# A nanobody against type III pantothenate kinase

Our target is type III pantothenate kinase from Arenimonas, or possibly one domain of it: MADILIDSGNSRLKLARREPVGWQRVAALDFDDAHALEQALAVLAAPDVERVFLASVSKGWRAERLDYLLSGLRVPVHPIESMAEIGRLRVAYAQPRQLGVDRFLALLAASDDARDCLLLSFGSALTVDALAADGRHLGGLIAPSPAFQWQAMRDRFPGLFERQGDAGLLADNTADALATGIRHQLLGMLQRVLDGAFGGAEVPVLVGGGDAGIWLPQLPGRVEAAPDLVFLGMLRYIELNGA

And here is the nanobody we start from: QVQLQESGGGLVAAGGSLRLSCAASGNNLDNFIFGWYRQAPGKERELVASILFRFFKLYADSVKGRFTISRDNAKNTVYLAMASLKPEDTAVYYCAAGDYETADYYFGGEEAMDYWGQGTQVTVSS

Folding the sequences together gives this model.
Amino acid sequence: MADILIDSGNSRLKLARREPVGWQRVAALDFDDAHALEQALAVLAAPDVERVFLASVSKGWRAERLDYLLSGLRVPVHPIESMAEIGRLRVAYAQPRQLGVDRFLALLAASDDARDCLLLSFGSALTVDALAADGRHLGGLIAPSPAFQWQAMRDRFPGLFERQGDAGLLADNTADALATGIRHQLLGMLQRVLDGAFGGAEVPVLVGGGDAGIWLPQLPGRVEAAPDLVFLGMLRYIELNGA
Amino acid sequence: QVQLQESGGGLVAAGGSLRLSCAASGNNLDNFIFGWYRQAPGKERELVASILFRFFKLYADSVKGRFTISRDNAKNTVYLAMASLKPEDTAVYYCAAGDYETADYYFGGEEAMDYWGQGTQVTVSS
């Protein structure tokens, strides 16, 4: 008997399989791949699958494709939505449904650690959320990711940013100047949050998302890799709701 | 290369407590999953508890609420605090570790575990 967990973002559809004593990643699919729907269906239609849990921030045609895929299933689909509180977690947003379910689940997973921390996520957007040791979410921010900024500049100025430059303090060529600016925006923003959050106390920064590996060595402070927080949050959500 | 050494096993009366330790040696183990497994005589080895990173924990139903897994990254040591011990908890307890970075990683299963300790005996007298 198994559950399938779906983390549906703005570019990728990620699937995991949950069993009574464990879980594993089973697919990470590009919505633009012509065969993505077939691959997802093969995972979801496995004969021992009893339930599907869905965490989705997908919009537009991607949401419609996902709805079509799920409408054909013979098992219940349980959408997860952001909530004001669950377990230790207390969400800062006055309207909890406005918090992306991916951020909500990452906060839920991290809340068991019982430490003041920041969650830094390299997803479609860059996000930071502050989480107190007692489980209170203190709020967060959303910014363009480094990858998004790079692509936006390449799209806006064709031919000018063909190579990805090397960041420094200041640059003497155009490619390095862009890399330098993007890096300063990320590190400067993070440092400002570190300086002000929790009264300036040094706290761990839990780092996840697709580009985490690229940035981990460059980040200031006490950084810790934290991959798969959305899936771990889904596992915790299921446990807390009596699954 | 990772090496694991269990300690803290022994004889304890039913209702008592023990704390097992697993000292891990190797380079930067922050991304490793760690687990405690046990094997009673004539039975298959079973998961007791596992911990990913520092905080994400999974427990077998038979020990939930009584056992606690924890990790001290500074000491590279994983603990199993065992309370309200029962005779059926009698087994050899093994520490295990695996590198989380591999694709299709199965958290909580033995196939995720690349390294195993030699085991420590826990005996709970009735």

Let's look at the site. The target offers a helical face, including A109, A110, D113, L232 and L235. Nearby are a loop carrying A226, P227 and D228, and a stretch from E19 to R25 that runs from loop into strand. The nanobody's CDR2 addresses the helices, while its CDR3 lies toward the strand.

Every structure and every gain or loss of binding here comes from computation, and none has been measured. Numbering is sequential along each chain, without an antibody scheme. Swaps are always in the binder, and we compare each candidate with the parent sequence, meaning the best design so far.

## The strand and the helical face

We begin in CDR3 with A103N, where the alanine has no steady contact with the target. The modelled interaction is essentially unchanged. The asparagine makes a hydrogen bond involving the backbone with target R25, but that brings no evident gain, so we keep the parent sequence.

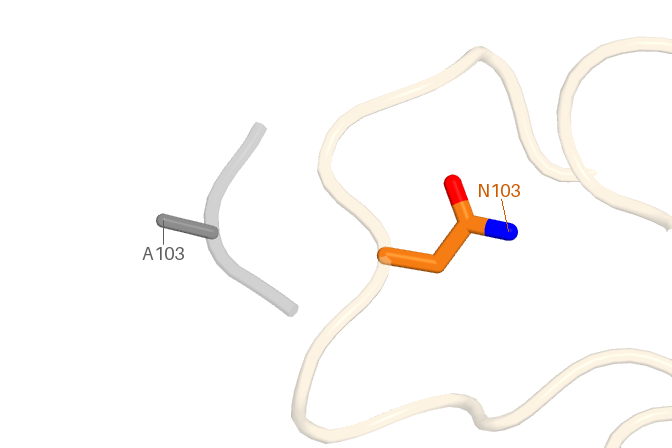
A103N, with the old binder laid onto the new pose and the old side chain gray, the new one orange; target residues, blue in these close-ups, are too distant to be drawn here. These views use one predicted model apiece and draw its polar contacts as dashes; the discussion ignores those that don't recur across predictions.

Now take F56I with D104Y. F56 rests on target L232 and L235, while D104 only grazes target Q24. This candidate underperforms in silico, and it cannot be placed on the target with confidence. Isoleucine may cover the two leucines less well than a ring does, though the lost charge at 104 could also matter.

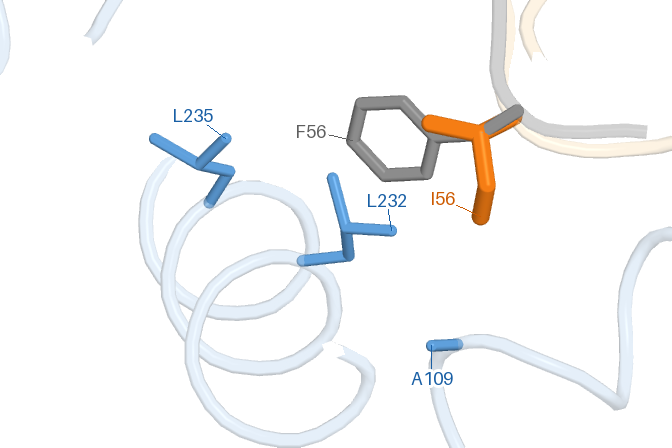
F56I beside target A109, L232 and L235.

Next come L52M and Y106Q. The leucine touches target L232, and the tyrosine lies against target W23 and Q24. Predicted stability stays about level, and neither swap is kept. Methionine still reaches L232, plausibly because it is similarly hydrophobic. Glutamine holds Q24 but loses W23, and binder K57 gains a backbone hydrogen bond with target R236, so losses and gains may cancel.

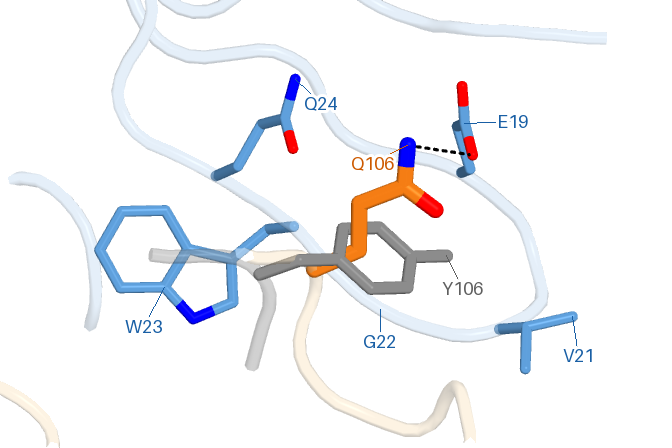
Y106Q with the target stretch from E19 to Q24.

Consider Y105G together with Y106F. Y105 merely brushes target W23 and Q24, the pair on which Y106 rests. The modelled interaction gets much stronger, and this becomes the parent sequence. F106 now spreads across target E19, V21, G22 and W23. Binder Y100 also gains W23, and binder F107 gains R25. Dropping a bulky neighbour and a hydroxyl may let the loop settle closer, but we can't divide the credit between the swaps.

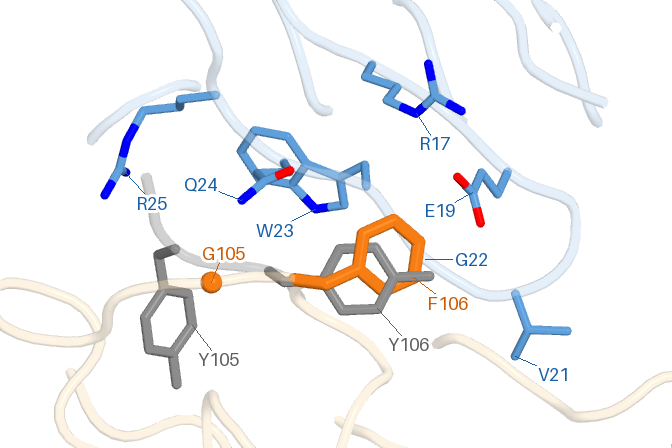
Y106F and Y105G near target E19, V21, G22, W23, Q24 and R25.

What about Y100K with F106G? Y100 contacts target W23, P227 and D228, hydrogen bonding to the aspartate, and F106 covers the stretch we just saw. The pair is predicted to destabilize the complex severely, and no reliable pose emerges. Lysine might in principle pair with D228, but losing two rings at once probably removes too much packing surface.

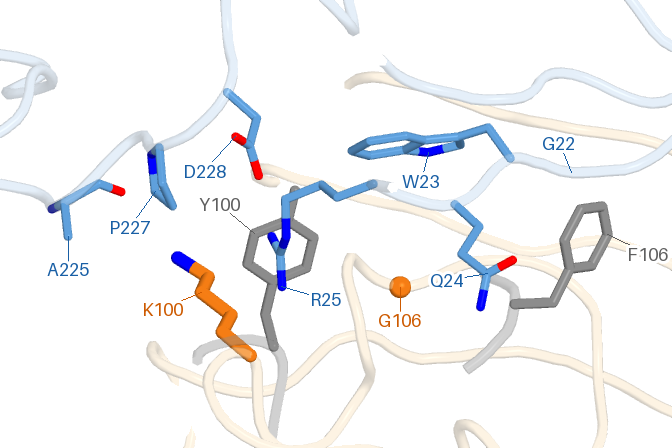
F106G and Y100K laid onto the earlier design's pose, near target W23, R25, P227 and D228.

Another candidate combines F56R and F106L, replacing the ring on target L232 and L235 and the ring on target E19 through W23. It underperforms badly in silico, again with no trustworthy pose. Arginine brings a charge to a hydrophobic patch, and leucine offers less flat surface than phenylalanine. Either could be responsible.

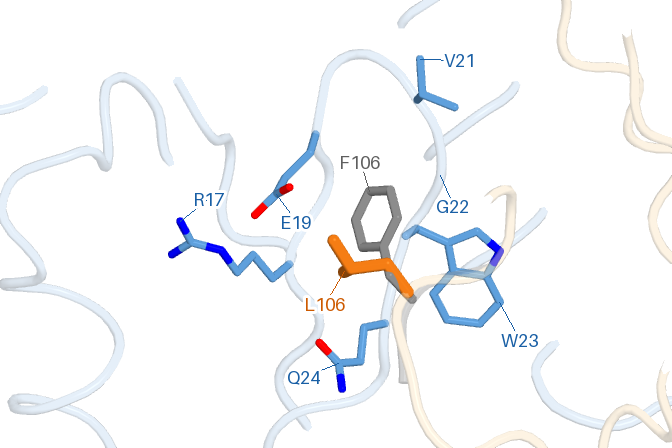
F106L beside target R17, E19, V21, G22, W23 and Q24.

We return to A103N, now in the parent sequence carrying G105 and F106, where the alanine lightly touches target R25. This time the swap is predicted to stabilize the complex, and we carry it forward. N103 again makes its backbone hydrogen bond with R25. Alongside it, binder Y100 and D104 gain backbone hydrogen bonds with target R25 and Q24 respectively, and binder F55 reaches target D112. The reshaped loop seems able to support a small polar network, so a swap's value can depend on its neighbours.

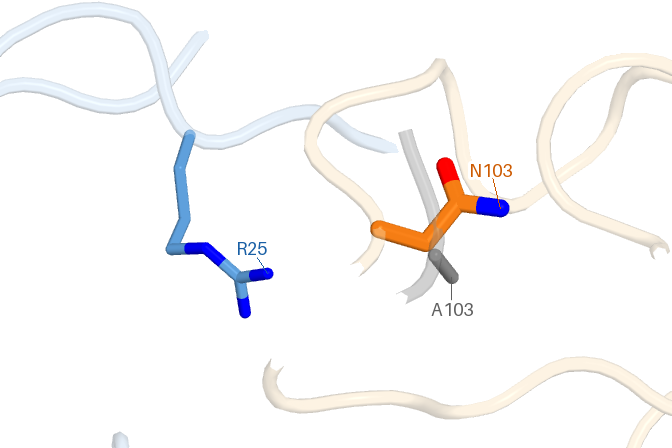
A103N next to target R25.

## Behind the contact surface

Here we have D30S in CDR1 and G98V in CDR3, two positions with no steady target contact. The candidate outperforms the parent sequence in silico and takes its place. Neither new residue engages the target either, so contacts don't explain the gain. Valine might restrict the flexibility of CDR3, but that is conjecture, and neither swap is tested alone.

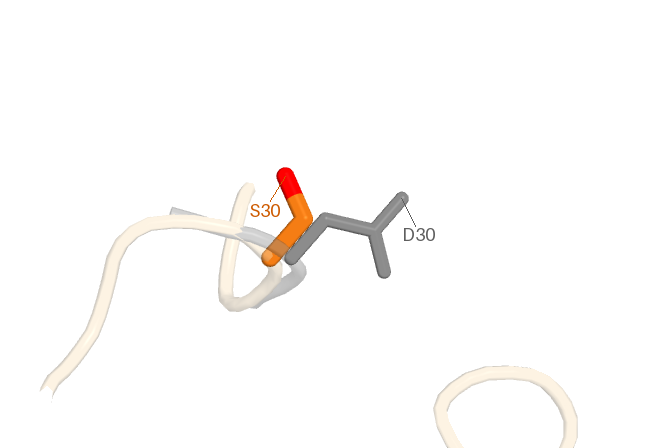
D30S, with no target residue near enough to draw.

F32Y and M113Y also replace CDR1 and CDR3 residues that have no lasting contact with the target. The modelled interaction is neither stronger nor weaker to any clear degree, and the parent sequence stands. Both tyrosines stay out of the interface, while binder F107 loses its packing against target R25 at no apparent cost.

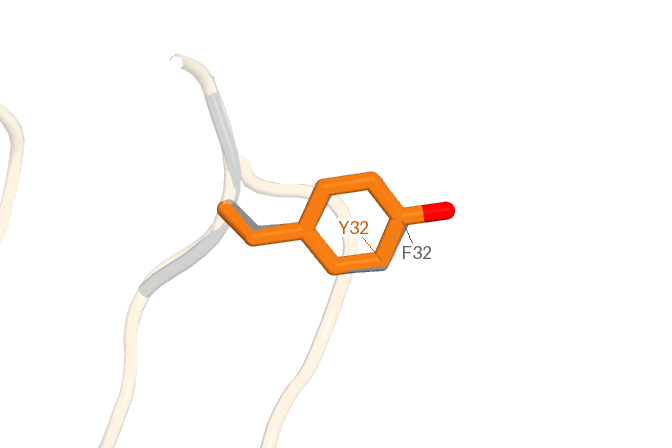
F32Y, with no target residue in drawing range.

Suppose we pair M113Y with I33L, another CDR1 position off the contact surface. In silico, this candidate performs much like the parent sequence, which we retain. Neither new side chain finds a partner on the target, and binder F106 slips off target V21.

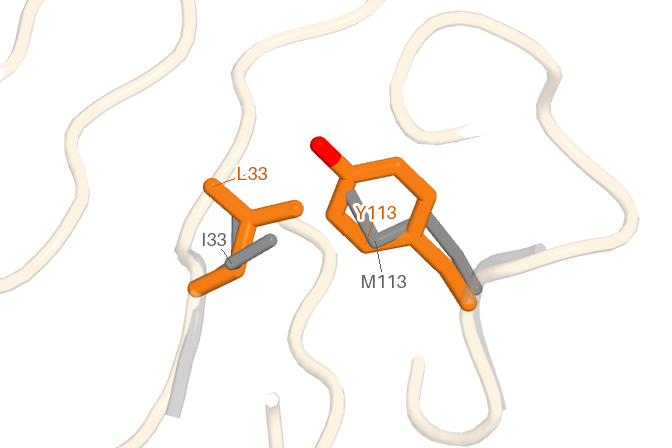
I33L and M113Y, with no target residue close enough to show.

Then we take M113Y alone, changing just that non-contacting methionine. Predicted stability again holds steady, and the swap is set aside. The tyrosine makes no steady contact, and the F106 contact with target V21 and the F107 contact with target R25 both lapse. Those two look dispensable.

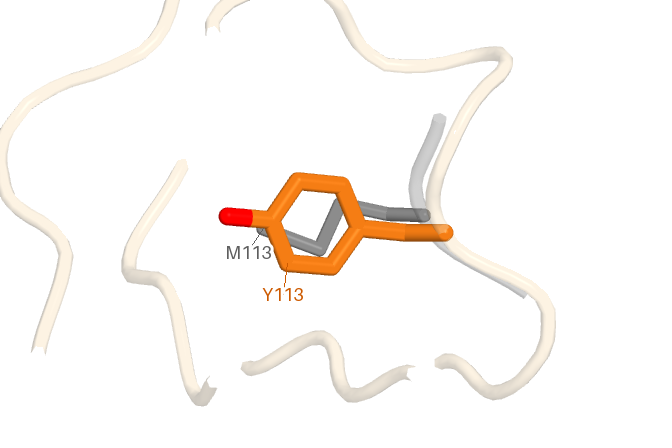
M113Y, with no target residue nearby to draw.

## Where CDR2 and CDR3 meet the target

Now F32Y comes with L58Q. F32 is off the interface, and L58, in CDR2, just skims target G22 and W23. The modelled interaction gets far weaker. Q58 skims the same residues, but CDR3 rearranges its contacts. Binder D104 and F106 pair their backbones with the target strand, while Y100 loses its packing and backbone bond with target R25, and D104 loses its bond with Q24. Since F32Y was tolerated earlier, suspicion falls on L58Q. The leucine may help position CDR3.

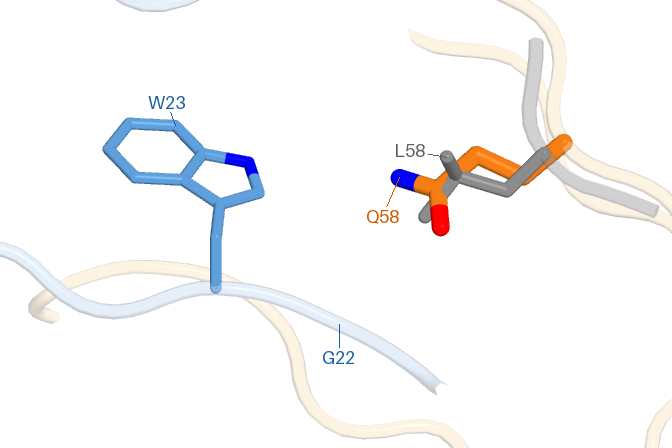
L58Q beside target G22 and W23.

Let's try L52Y with G105E. L52 sits on target L232, and G105 makes only glancing contact with target W23 and Q24. This candidate falls far short of the parent sequence in silico. Y52 keeps L232 and adds packing and a hydrogen bond with W23, while E105 remains peripheral. Meanwhile, binder R54 trades its salt bridge with target D113 for one with E224, and target A109 passes from binder F55 to F56. The larger ring may displace CDR2, although glutamate could also disturb a turn that suits glycine.

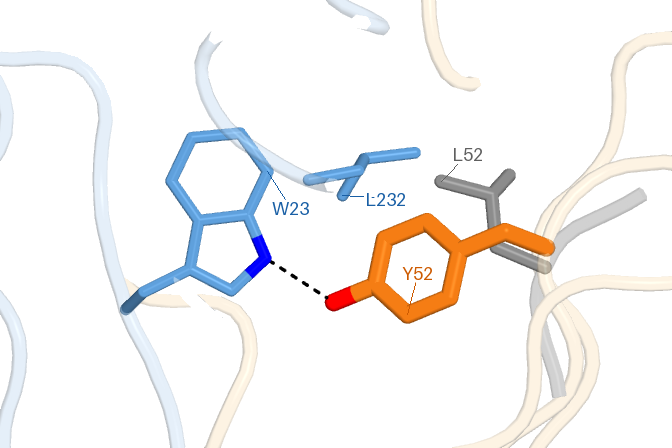
L52Y with target W23 and L232.

The next swaps are F53H and F107W. F53 nestles against target A226, P227 and L232. F107 lies on target W23 and R25 and shares a backbone hydrogen bond with W23. Together, the swaps are predicted to destabilize the complex greatly, leaving no dependable pose. Histidine may be too polar for its patch, or tryptophan too large for its space.

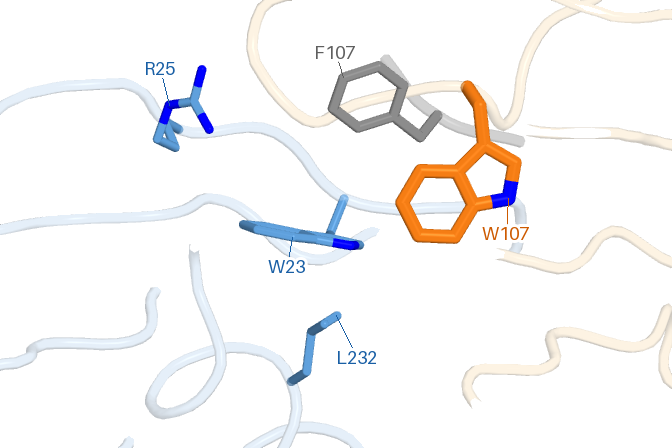
F107W near target W23, R25 and L232.

We step back to CDR1 for I33L alone, where the isoleucine has no steady partner on the target. The modelled interaction hardly moves, so the parent sequence stays. Leucine makes no contact either, and this conservative swap seems tolerated even though Y100 stops packing on target R25 and F106 leaves target V21.

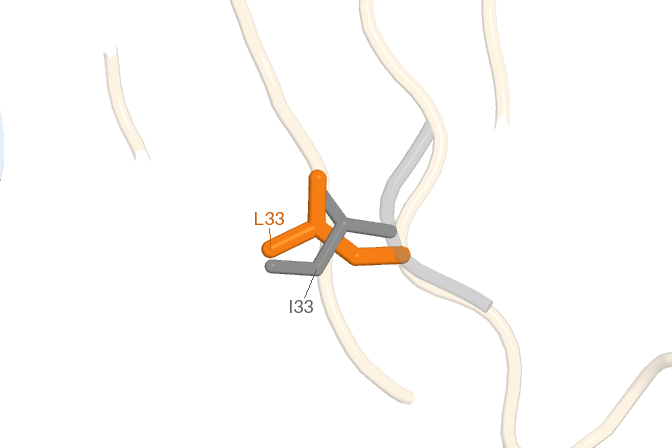
I33L, with no target residue close enough to appear.

Now consider L58I with F106Y. L58 grazes target G22 and W23, and F106 spans target E19, V21, G22, W23 and Q24. The candidate underperforms by a wide margin in silico. I58 has no steady contact, and Y106 packs only on Q24, though it gains a backbone bond with W23. Binder F55 loses target D112. As with L58Q, Y100 gives up its packing and backbone bond with target R25, while D104 pairs with that residue's backbone. The added hydroxyl may fit poorly, but the shared pattern also implicates position 58.

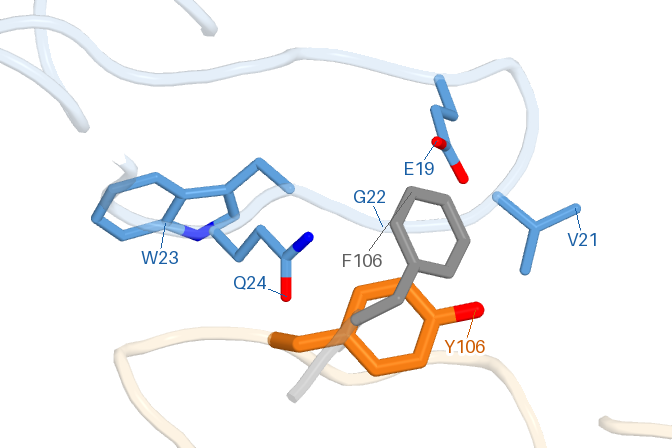
F106Y along the target stretch from E19 to Q24.

We turn to F53L and Y100H. F53 covers target A226, P227 and L232. Y100 packs against target W23, R25, P227 and D228, with hydrogen bonds to R25 and D228. The modelled interaction weakens sharply. L53 retains only A226, H100 keeps just P227 and the bond to D228, and binder F107 comes off R25. These smaller side chains apparently cannot bridge separate parts of the site, though we can't say which loss costs more.

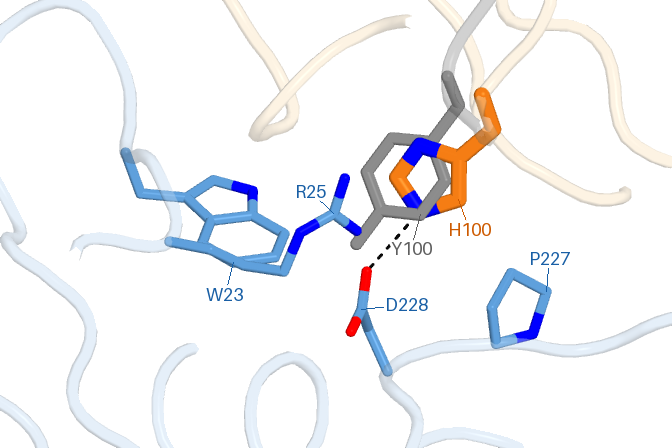
Y100H among target W23, R25, P227 and D228.

## The interface as a whole

The best design carries D30S, G98V, A103N, Y105G and Y106F: QVQLQESGGGLVAAGGSLRLSCAASGNNLSNFIFGWYRQAPGKERELVASILFRFFKLYADSVKGRFTISRDNAKNTVYLAMASLKPEDTAVYYCAAVDYETNDGFFGGEEAMDYWGQGTQVTVSS

It far outperforms the starting nanobody in silico, and its interface is predicted with confidence.

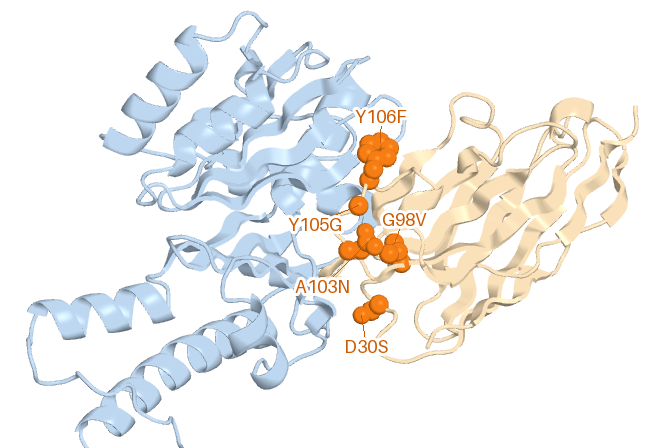
The final complex, with the target pale blue, the binder pale orange and side chains that differ from the start as orange spheres.

So what does this target want? On the helical side, the predictions favor a hydrophobic CDR2. Binder F53 covers target A226, P227 and L232, F56 covers L232 and L235, and F55 lies among A109, A110, D112, D113 and L229. Position 52 takes leucine or apparently methionine, and R54 supplies a salt bridge to target D113, despite the like charge of R115 nearby.

Along the strand, they favor aromatic rings supported by polar bonds. Binder Y100 links target W23 and R25 to P227 and D228. F106, with glycine before it, covers the target from E19 to Q24, and F107 lies on W23 and R25. N103 hydrogen bonds with R25, while D104 bonds with Q24 and forms a salt bridge with R25. Away from the contacts, the S30 and V98 pair is worth keeping.

The predictions argue against shrinking the rings at 53, 56 and 100 or making them charged or more polar. They also discourage bulk at 52, charge at 105, replacing F106 or F107, and disturbing L58. Those warnings all come from paired swaps, so each is provisional. And an extra hydrogen bond is not enough by itself: the favored designs keep the packing of both loops in place.